The target was a DUF5648 domain-containing protein, of which the sequence here may be a single domain.

Target sequence: MRFFTVLATLCAAVSAVPTEAEVQAKLVTELWRAYSGRAQDHFYTTNYHEYNNAVTNLGYAAEGVAARIYSRQVAGTVPLYRTWSPGATDHFYTTSAAERDNAVRNLGYQDEGITGYVFPSDSKPKTVPFHRAYSPTQRDHFYTISATEMENAVRKLGYTYEGVAAYVFEP

Starting binder, a 63-residue minibinder: QKDPNFNAADEKELERMKQEYEDQIEEAKGKGGSRREKDKIFIATLKRINALKARAAKRKAAQ

Modelled complex:
Amino acid sequence: MRFFTVLATLCAAVSAVPTEAEVQAKLVTELWRAYSGRAQDHFYTTNYHEYNNAVTNLGYAAEGVAARIYSRQVAGTVPLYRTWSPGATDHFYTTSAAERDNAVRNLGYQDEGITGYVFPSDSKPKTVPFHRAYSPTQRDHFYTISATEMENAVRKLGYTYEGVAAYVFEP
Amino acid sequence: QKDPNFNAADEKELERMKQEYEDQIEEAKGKGGSRREKDKIFIATLKRINALKARAAKRKAAQ
């Protein structure tokens, strides 16, 4: 009497296709910060060439990485819009299309597109508040994840706290 | 630097707010409070500082 054994093949699926988590991890990039004392302006960009030009040629001092954000839209994220006022020498960042439109239409700002993609609420684990403040005297918007920096700006440097602009990753 | 609208009482109140914030953060840490809870304490403190600055500015403008 002969028995036939059927060999069940355990196929570990080997895929070159990255998982969603792997794709999302590769989309996280640095948000660089620079400051110009002459312009009294904080400038933020994910584009290192733009950052290096500001520091090398435009009188900005390098202040390092302010946050990490997505370079492309990921589920649950929204654009972080950037605008620029030549008259105020101020960069203004917001996730609100209404704020962006008002700045452009009424406040002398120019639309500079999308800096990156961020969470609009505290919905994603490991994100932290990206705080916003504005100084009417300096006409400057300042953004940081650092509670110490923001407290100092509001308490000592003439900034008014404007709330959480976005939720972002730490450097 | 100090806010040009602040008198001595405003400066004292501001320092009290800073101390209250630090105390609230330490209490939350001792109870195992989440980052979200600490963020709420921080945000509330900054709104109180905004209100103090607004009151000082209003007082100065009335002079």

The target's site comprised a helical stretch from Ala147 to Lys156, strand residues including Pro129, His131 and Tyr161, and the surrounding loops. The binder laid its second helix across this surface, while its first helix passed beside the target's Arg155. All structures and outcomes here were computed rather than measured, so every statement about binding is a prediction from a modelled interface.

## Mutant 1: Phe42→Ala

Phe42→Ala, in the binder's second helix, was predicted to destabilize the complex severely. The phenyl ring had rested against the target's His131, Ala147 and Glu151, and with alanine the binder could not be placed reliably. A lone methyl group probably left too much of that space empty.

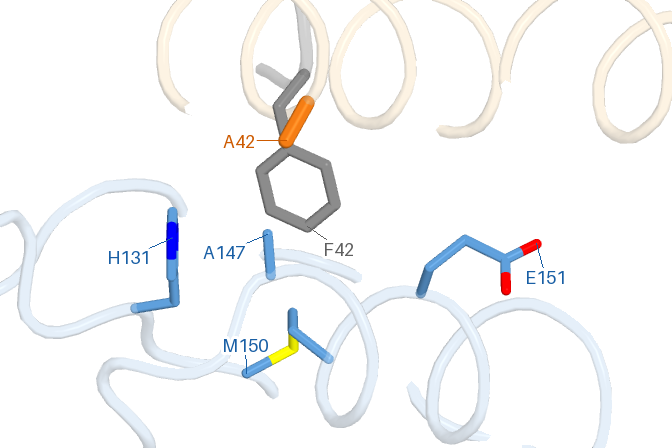
Phe42→Ala beside the target's His131, Ala147, Met150 and Glu151, with the old side chain gray, the new one orange and target residues blue. Dashes in these pictures mark polar contacts in a single prediction; some don't hold up in repeat predictions, and the text doesn't count them.

## Mutant 2: Ile43→Thr

The neighbouring edit, Ile43→Thr, ranked far worse than the starting design. Isoleucine had lain against the rings of the target's His131 and Tyr161; threonine yielded no dependable model of the complex. Both side chains are β-branched, so the likely cost was the smaller nonpolar surface and the added hydroxyl.

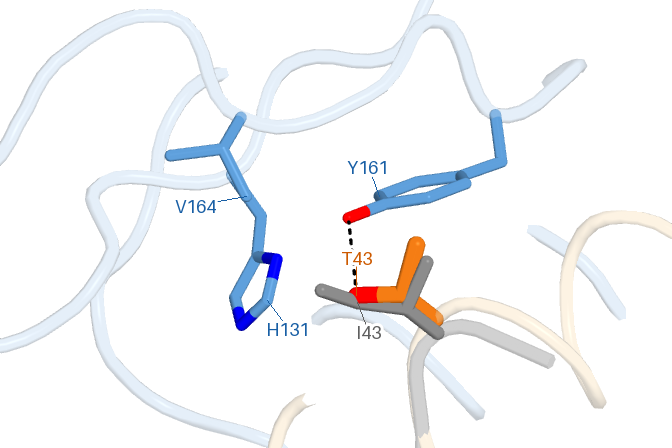
Ile43→Thr with the target's His131, Tyr161 and Val164.

## Mutant 3: Lys53→Tyr

For Lys53→Tyr, further along the second helix, the predicted effect was strongly negative. Lysine had hydrogen-bonded to the target backbone at Val154 and Tyr159, whereas the mutant's binding mode was uncertain. A rigid phenol presumably could not replace a flexible chain whose amine can serve several carbonyl oxygens.

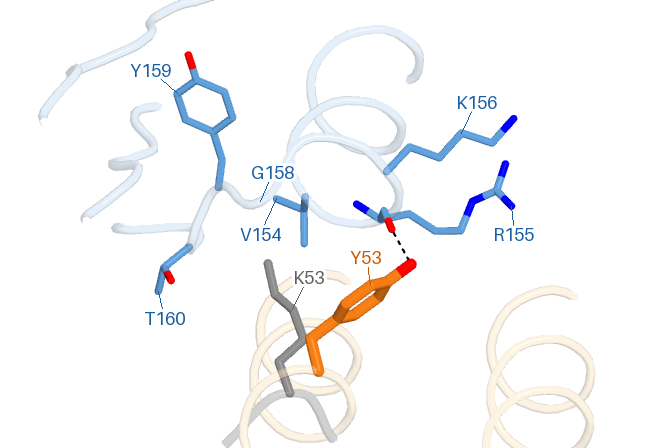
Lys53→Tyr with the target's Val154, Arg155, Lys156, Gly158, Tyr159 and Thr160.

## Mutant 4: Phe42→Leu

Phe42→Leu outperformed the starting design in silico and became the best design so far. Leucine kept the ring's contacts with the target's His131, Ala147 and Glu151. Elsewhere, the binder's Tyr21 came against Glu151 and its Arg35 gained a hydrogen bond to the backbone of Ile145, while its Arg36 lost one to the backbone of Asp122. Leucine may have filled the space adequately while letting the helices settle more favorably.

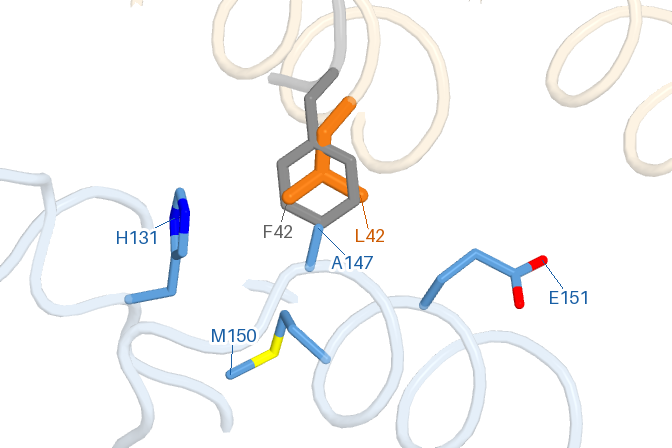
Phe42→Leu amid the target's His131, Ala147, Met150 and Glu151.

## Mutant 5: Ala9→Asp

Ala9→Asp, in the first helix, left the ranking essentially unchanged and was not kept. Neither side chain made a lasting contact with the target, so the added negative charge apparently had nothing there to attract or repel.

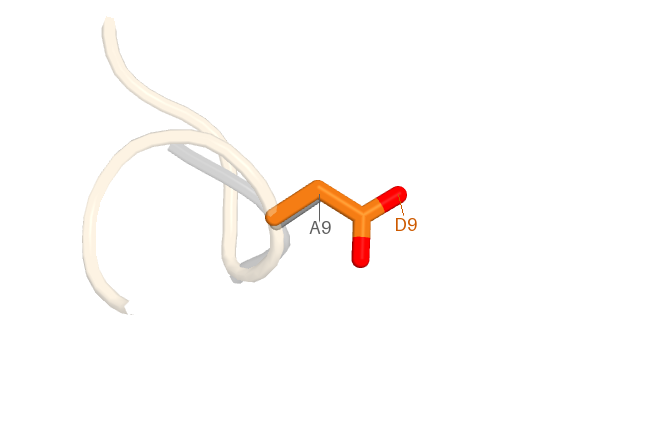
Ala9→Asp, with no target residue near enough to be drawn.

## Mutant 6: Leu46→Asn

Leu46→Asn was expected to hurt binding badly. In the middle of the second helix, leucine had nestled among the target's Met150, Val154 and Tyr161, and with asparagine no credible arrangement emerged. An amide is probably a poor match for this hydrophobic patch, since burying it means giving up hydrogen bonds to water.

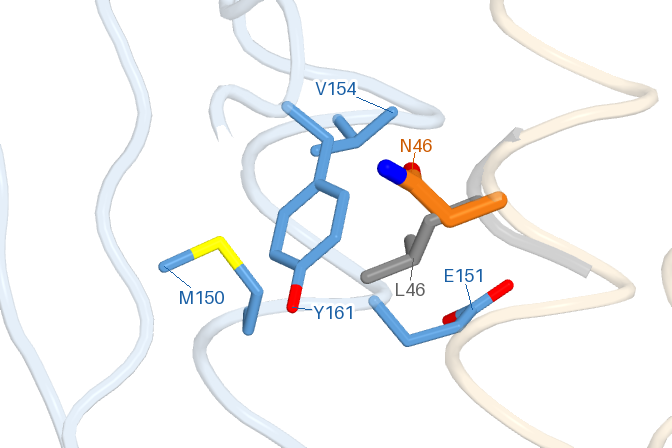
Leu46→Asn laid onto the earlier design's pose, with the target's Met150, Glu151, Val154 and Tyr161.

## Mutant 7: Lys12→Ala

The predicted effect of Lys12→Ala was neutral, and lysine stayed. This first-helix position had no persistent target partner before or after the edit, which was consistent with its charge and length mattering little.

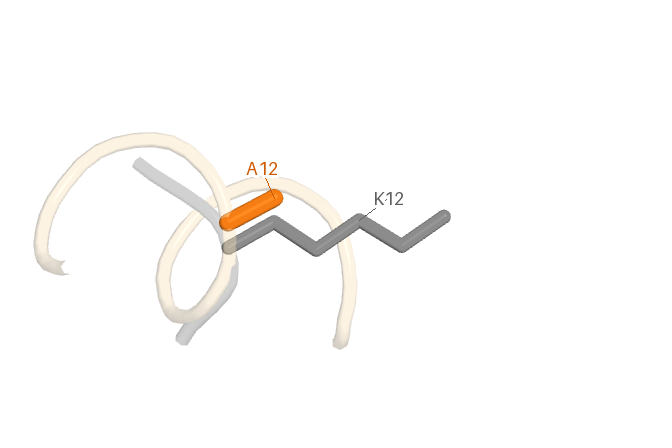
Lys12→Ala, with no target residue in drawing range.

## Mutant 8: Leu14→Lys

Leu14→Lys ranked worse than the best design so far. Both side chains leaned against the target's Arg155 from the first helix, so the contact survived but its chemistry changed. Leucine can cover an arginine's hydrocarbon stem with no electrostatic penalty, whereas lysine probably introduced repulsion between positive charges.

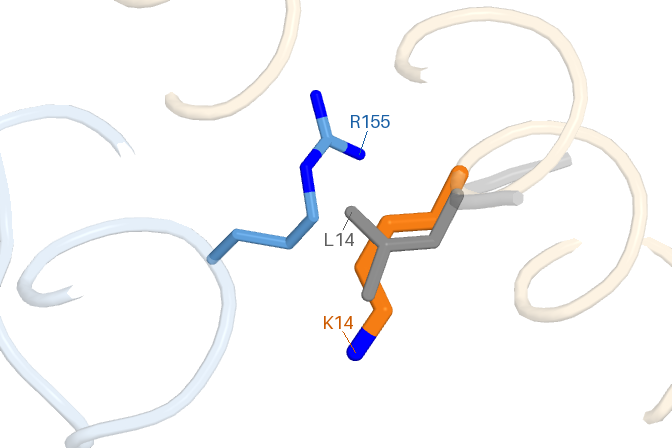
Lys14 and the leucine it replaced in Leu14→Lys, next to the target's Arg155.

## Mutant 9: Lys18→His

Lys18→His, one turn further along, was predicted to stabilize the complex greatly and joined Leu42 in the best design so far. Lysine had touched the target's Arg155, holding like charges close together. Histidine kept that contact and formed hydrogen bonds with both Glu151 and Arg155. Its mostly neutral ring can donate and accept hydrogen bonds, so the gain plausibly combined relief from repulsion with new polar pairing.

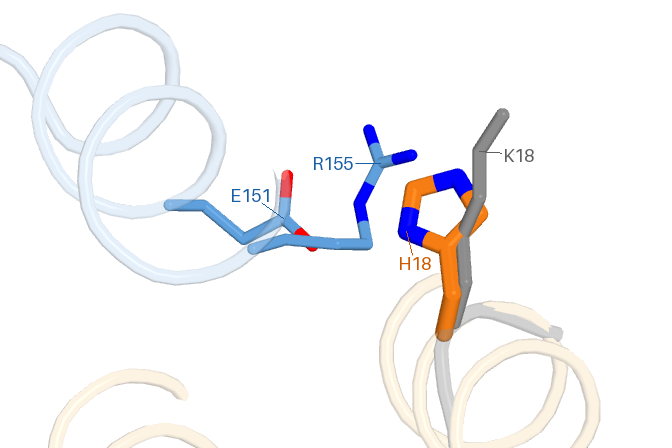
Lys18→His with the target's Glu151 and Arg155.

## Mutant 10: Asn50→Met

The Asn50→Met mutant underperformed in silico. From the second helix, asparagine had both touched the target's Tyr161 and hydrogen-bonded to its backbone. Methionine lay against Thr160 and Tyr161 but lacked that bond, and the extra contact apparently did not compensate. The binder's Arg35 also shifted, trading its links to the target's Ile145 and Glu170 for Asp122, Thr127 and Pro129, so the cost may not have been purely local.

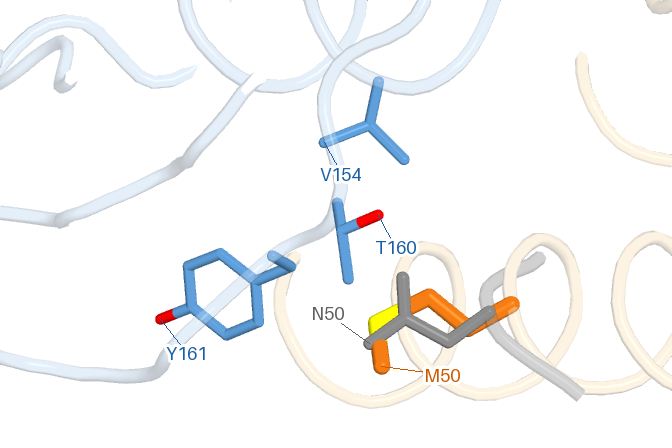
Asn50→Met with the target's Val154, Thr160 and Tyr161.

## Mutant 11: Leu46→Gln

Leu46→Gln ranked far below the best design so far. Glutamine retained leucine's contacts with the target's Val154 and Tyr161 and added a hydrogen bond to Glu151. Around it, the binder's Glu15 and Glu22 formed salt bridges with Arg155, but Leu14 lost its contact with that arginine, His18 its hydrogen bond to it, and Ile43 its contact with Tyr161. Taken with the asparagine result, this suggested that new polar bonds could not make up for a nonpolar side chain here.

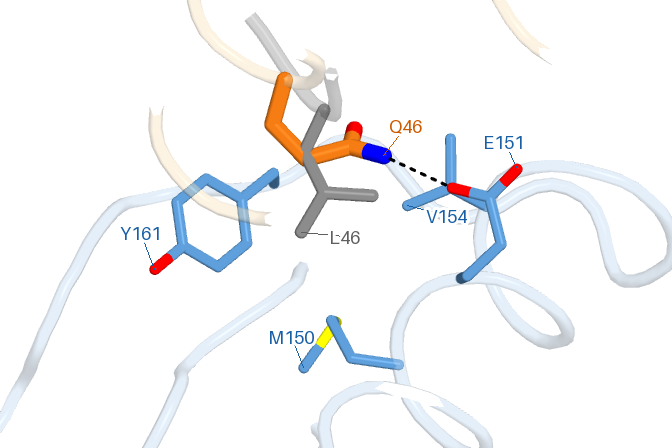
Leu46→Gln with the target's Met150, Glu151, Val154 and Tyr161.

## Mutant 12: Ile49→Lys

Ile49→Lys, also in the second helix, had a large negative predicted effect. Isoleucine had covered the target's Val154, while lysine gave that up for a salt bridge with Glu151. The binder's Leu14 also drew away from Arg155, and its Asn50 no longer sat snugly against Tyr161. The ion pair was probably worth less than the close fit it displaced.

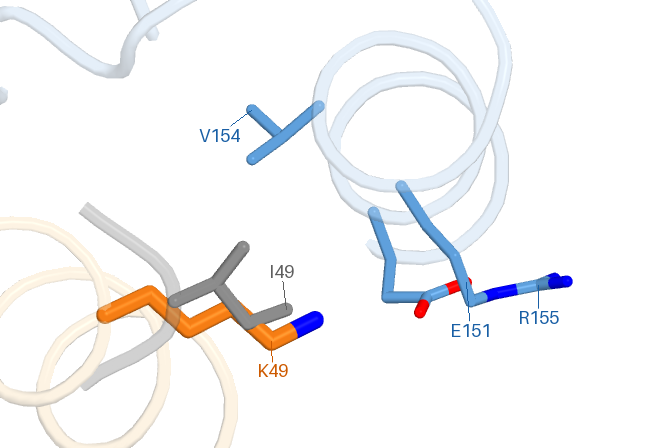
Ile49→Lys with the target's Glu151, Val154 and Arg155.

## Mutant 13: Lys53→Leu

Lys53→Leu was expected to hurt binding. Lysine's hydrogen bonds to the target backbone at Val154 and Tyr159 disappeared, and leucine only grazed Tyr159 and Thr160. As with tyrosine, the likely problem was the missing amine, well suited to carbonyls exposed near the end of a target helix.

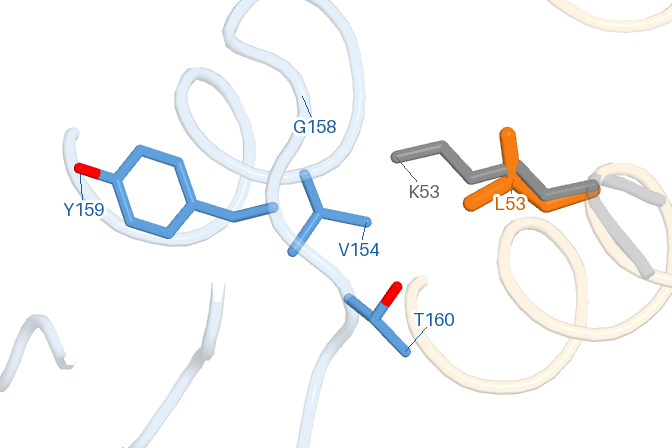
Lys53→Leu with the target's Val154, Gly158, Tyr159 and Thr160.

## Mutant 14: Asn50→Phe

Asn50→Phe was predicted to destabilize the complex markedly. Where asparagine had bonded to the backbone of the target's Tyr161, phenylalanine left the binder without a trustworthy placement. Like methionine, it could not supply that bond, and its stiff, bulky ring may also have crowded the strand.

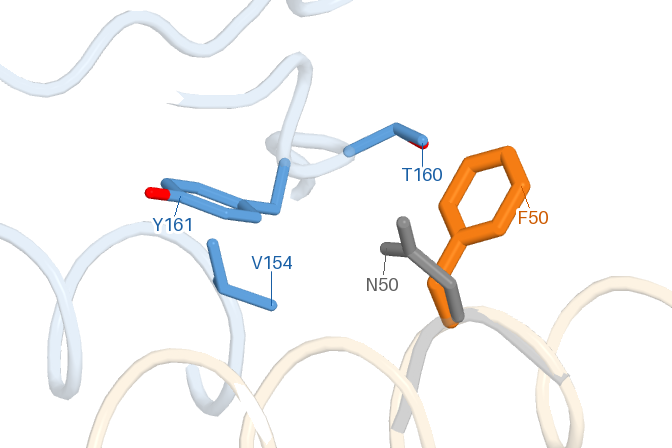
Asn50→Phe laid onto the earlier design's pose, with the target's Val154, Thr160 and Tyr161.

## Mutant 15: Lys47→Glu

Lys47→Glu ranked about level with the best design so far and was not adopted. Although it belonged to the second helix, this position engaged the target consistently with neither side chain, which probably explained why a full charge reversal was tolerated.

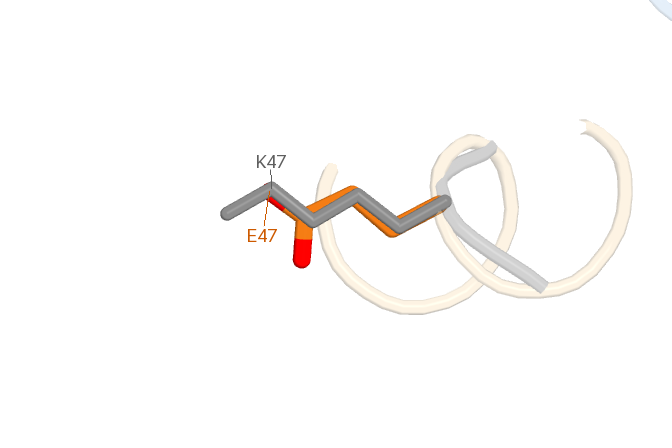
Lys47→Glu, with no target residue close enough to show.

## Mutant 16: Lys12→Ala

Lys12→Ala, now made with His18 in place, again brought no appreciable predicted change. Lysine and alanine both remained without a regular target contact, and lysine was retained.

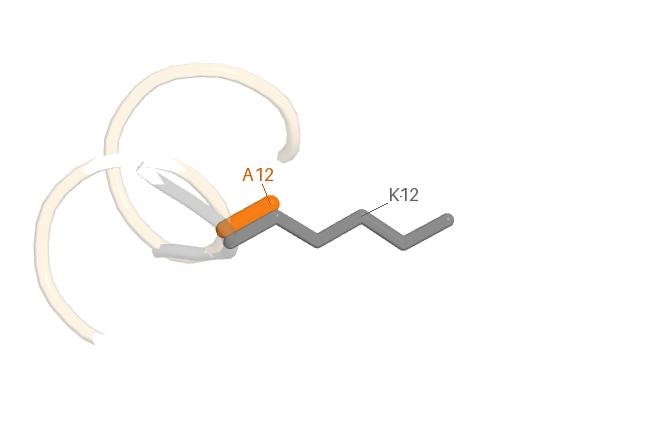
Lys12→Ala, with no target residue nearby to draw.

## Mutant 17: Leu42→Val

Leu42→Val underperformed the best design so far in silico. Leucine had reached the target's His131, Ala147 and Glu151, but valine reached only Ala147. The binder's Leu46 picked up a contact with Met150, while its Arg35 lost the hydrogen bond to the Ile145 backbone. Valine, like alanine, seemed too short to span this space.

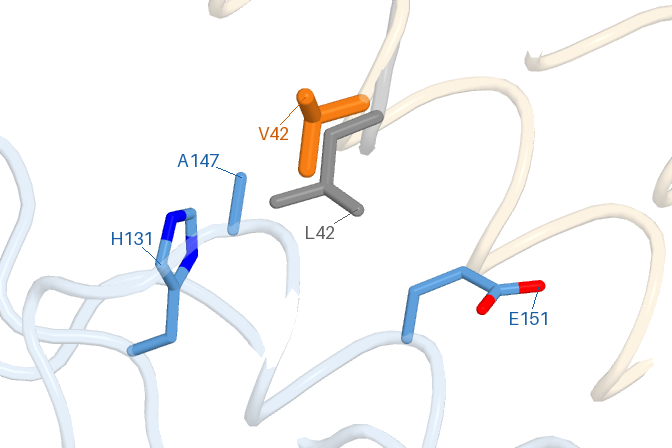
Leu42→Val with the target's His131, Ala147 and Glu151.

## What the predictions favor

The best design overall carried Phe42→Leu/Lys18→His. It ranked far better than the start, and its interface was modelled with confidence.

Final sequence: QKDPNFNAADEKELERMHQEYEDQIEEAKGKGGSRREKDKILIATLKRINALKARAAKRKAAQ

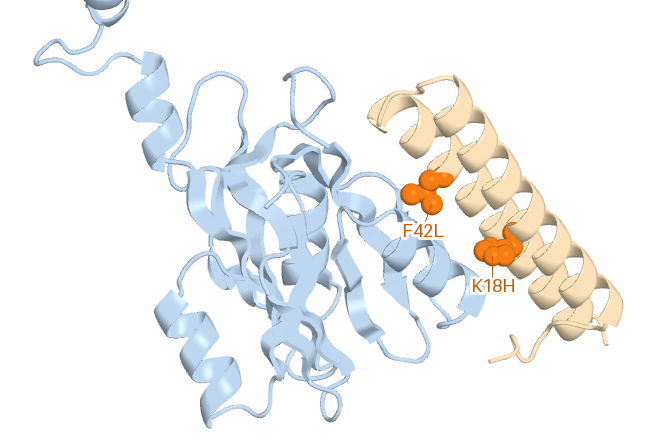
The whole final complex, with the target pale blue, the binder pale orange and the side chains that differ from the start as orange spheres.

The predictions favored a nonpolar face on the binder's second helix, formed by Leu42, Ile43, Leu46 and Ile49, against the target's His131, Ala147, Val154 and Tyr161. At position 42, leucine ranked above phenylalanine, and smaller side chains were best avoided. Polar or charged replacements at 43, 46 and 49 carried large predicted penalties, even when they formed a new bond with Glu151.

Beside that face, the models preferred side chains that hydrogen-bond to the target's backbone: Asn50 to Tyr161, and Lys53 to Val154 and Tyr159. The hydrophobic or aromatic substitutes tried there all ranked worse. On the first helix, the predictions favored keeping positive charge away from the target's Arg155, with leucine at 14 and, at 18, a histidine bridging Arg155 and Glu151.

The binder's Tyr21, Arg35, Arg36 and Asp39 also met the target, the arginines forming salt bridges with Glu170 and Asp122 respectively, but none was edited, so their importance remained untested. Binder positions 9, 12 and 47 made no lasting target contact and tolerated the edits tried without predicted gain or loss.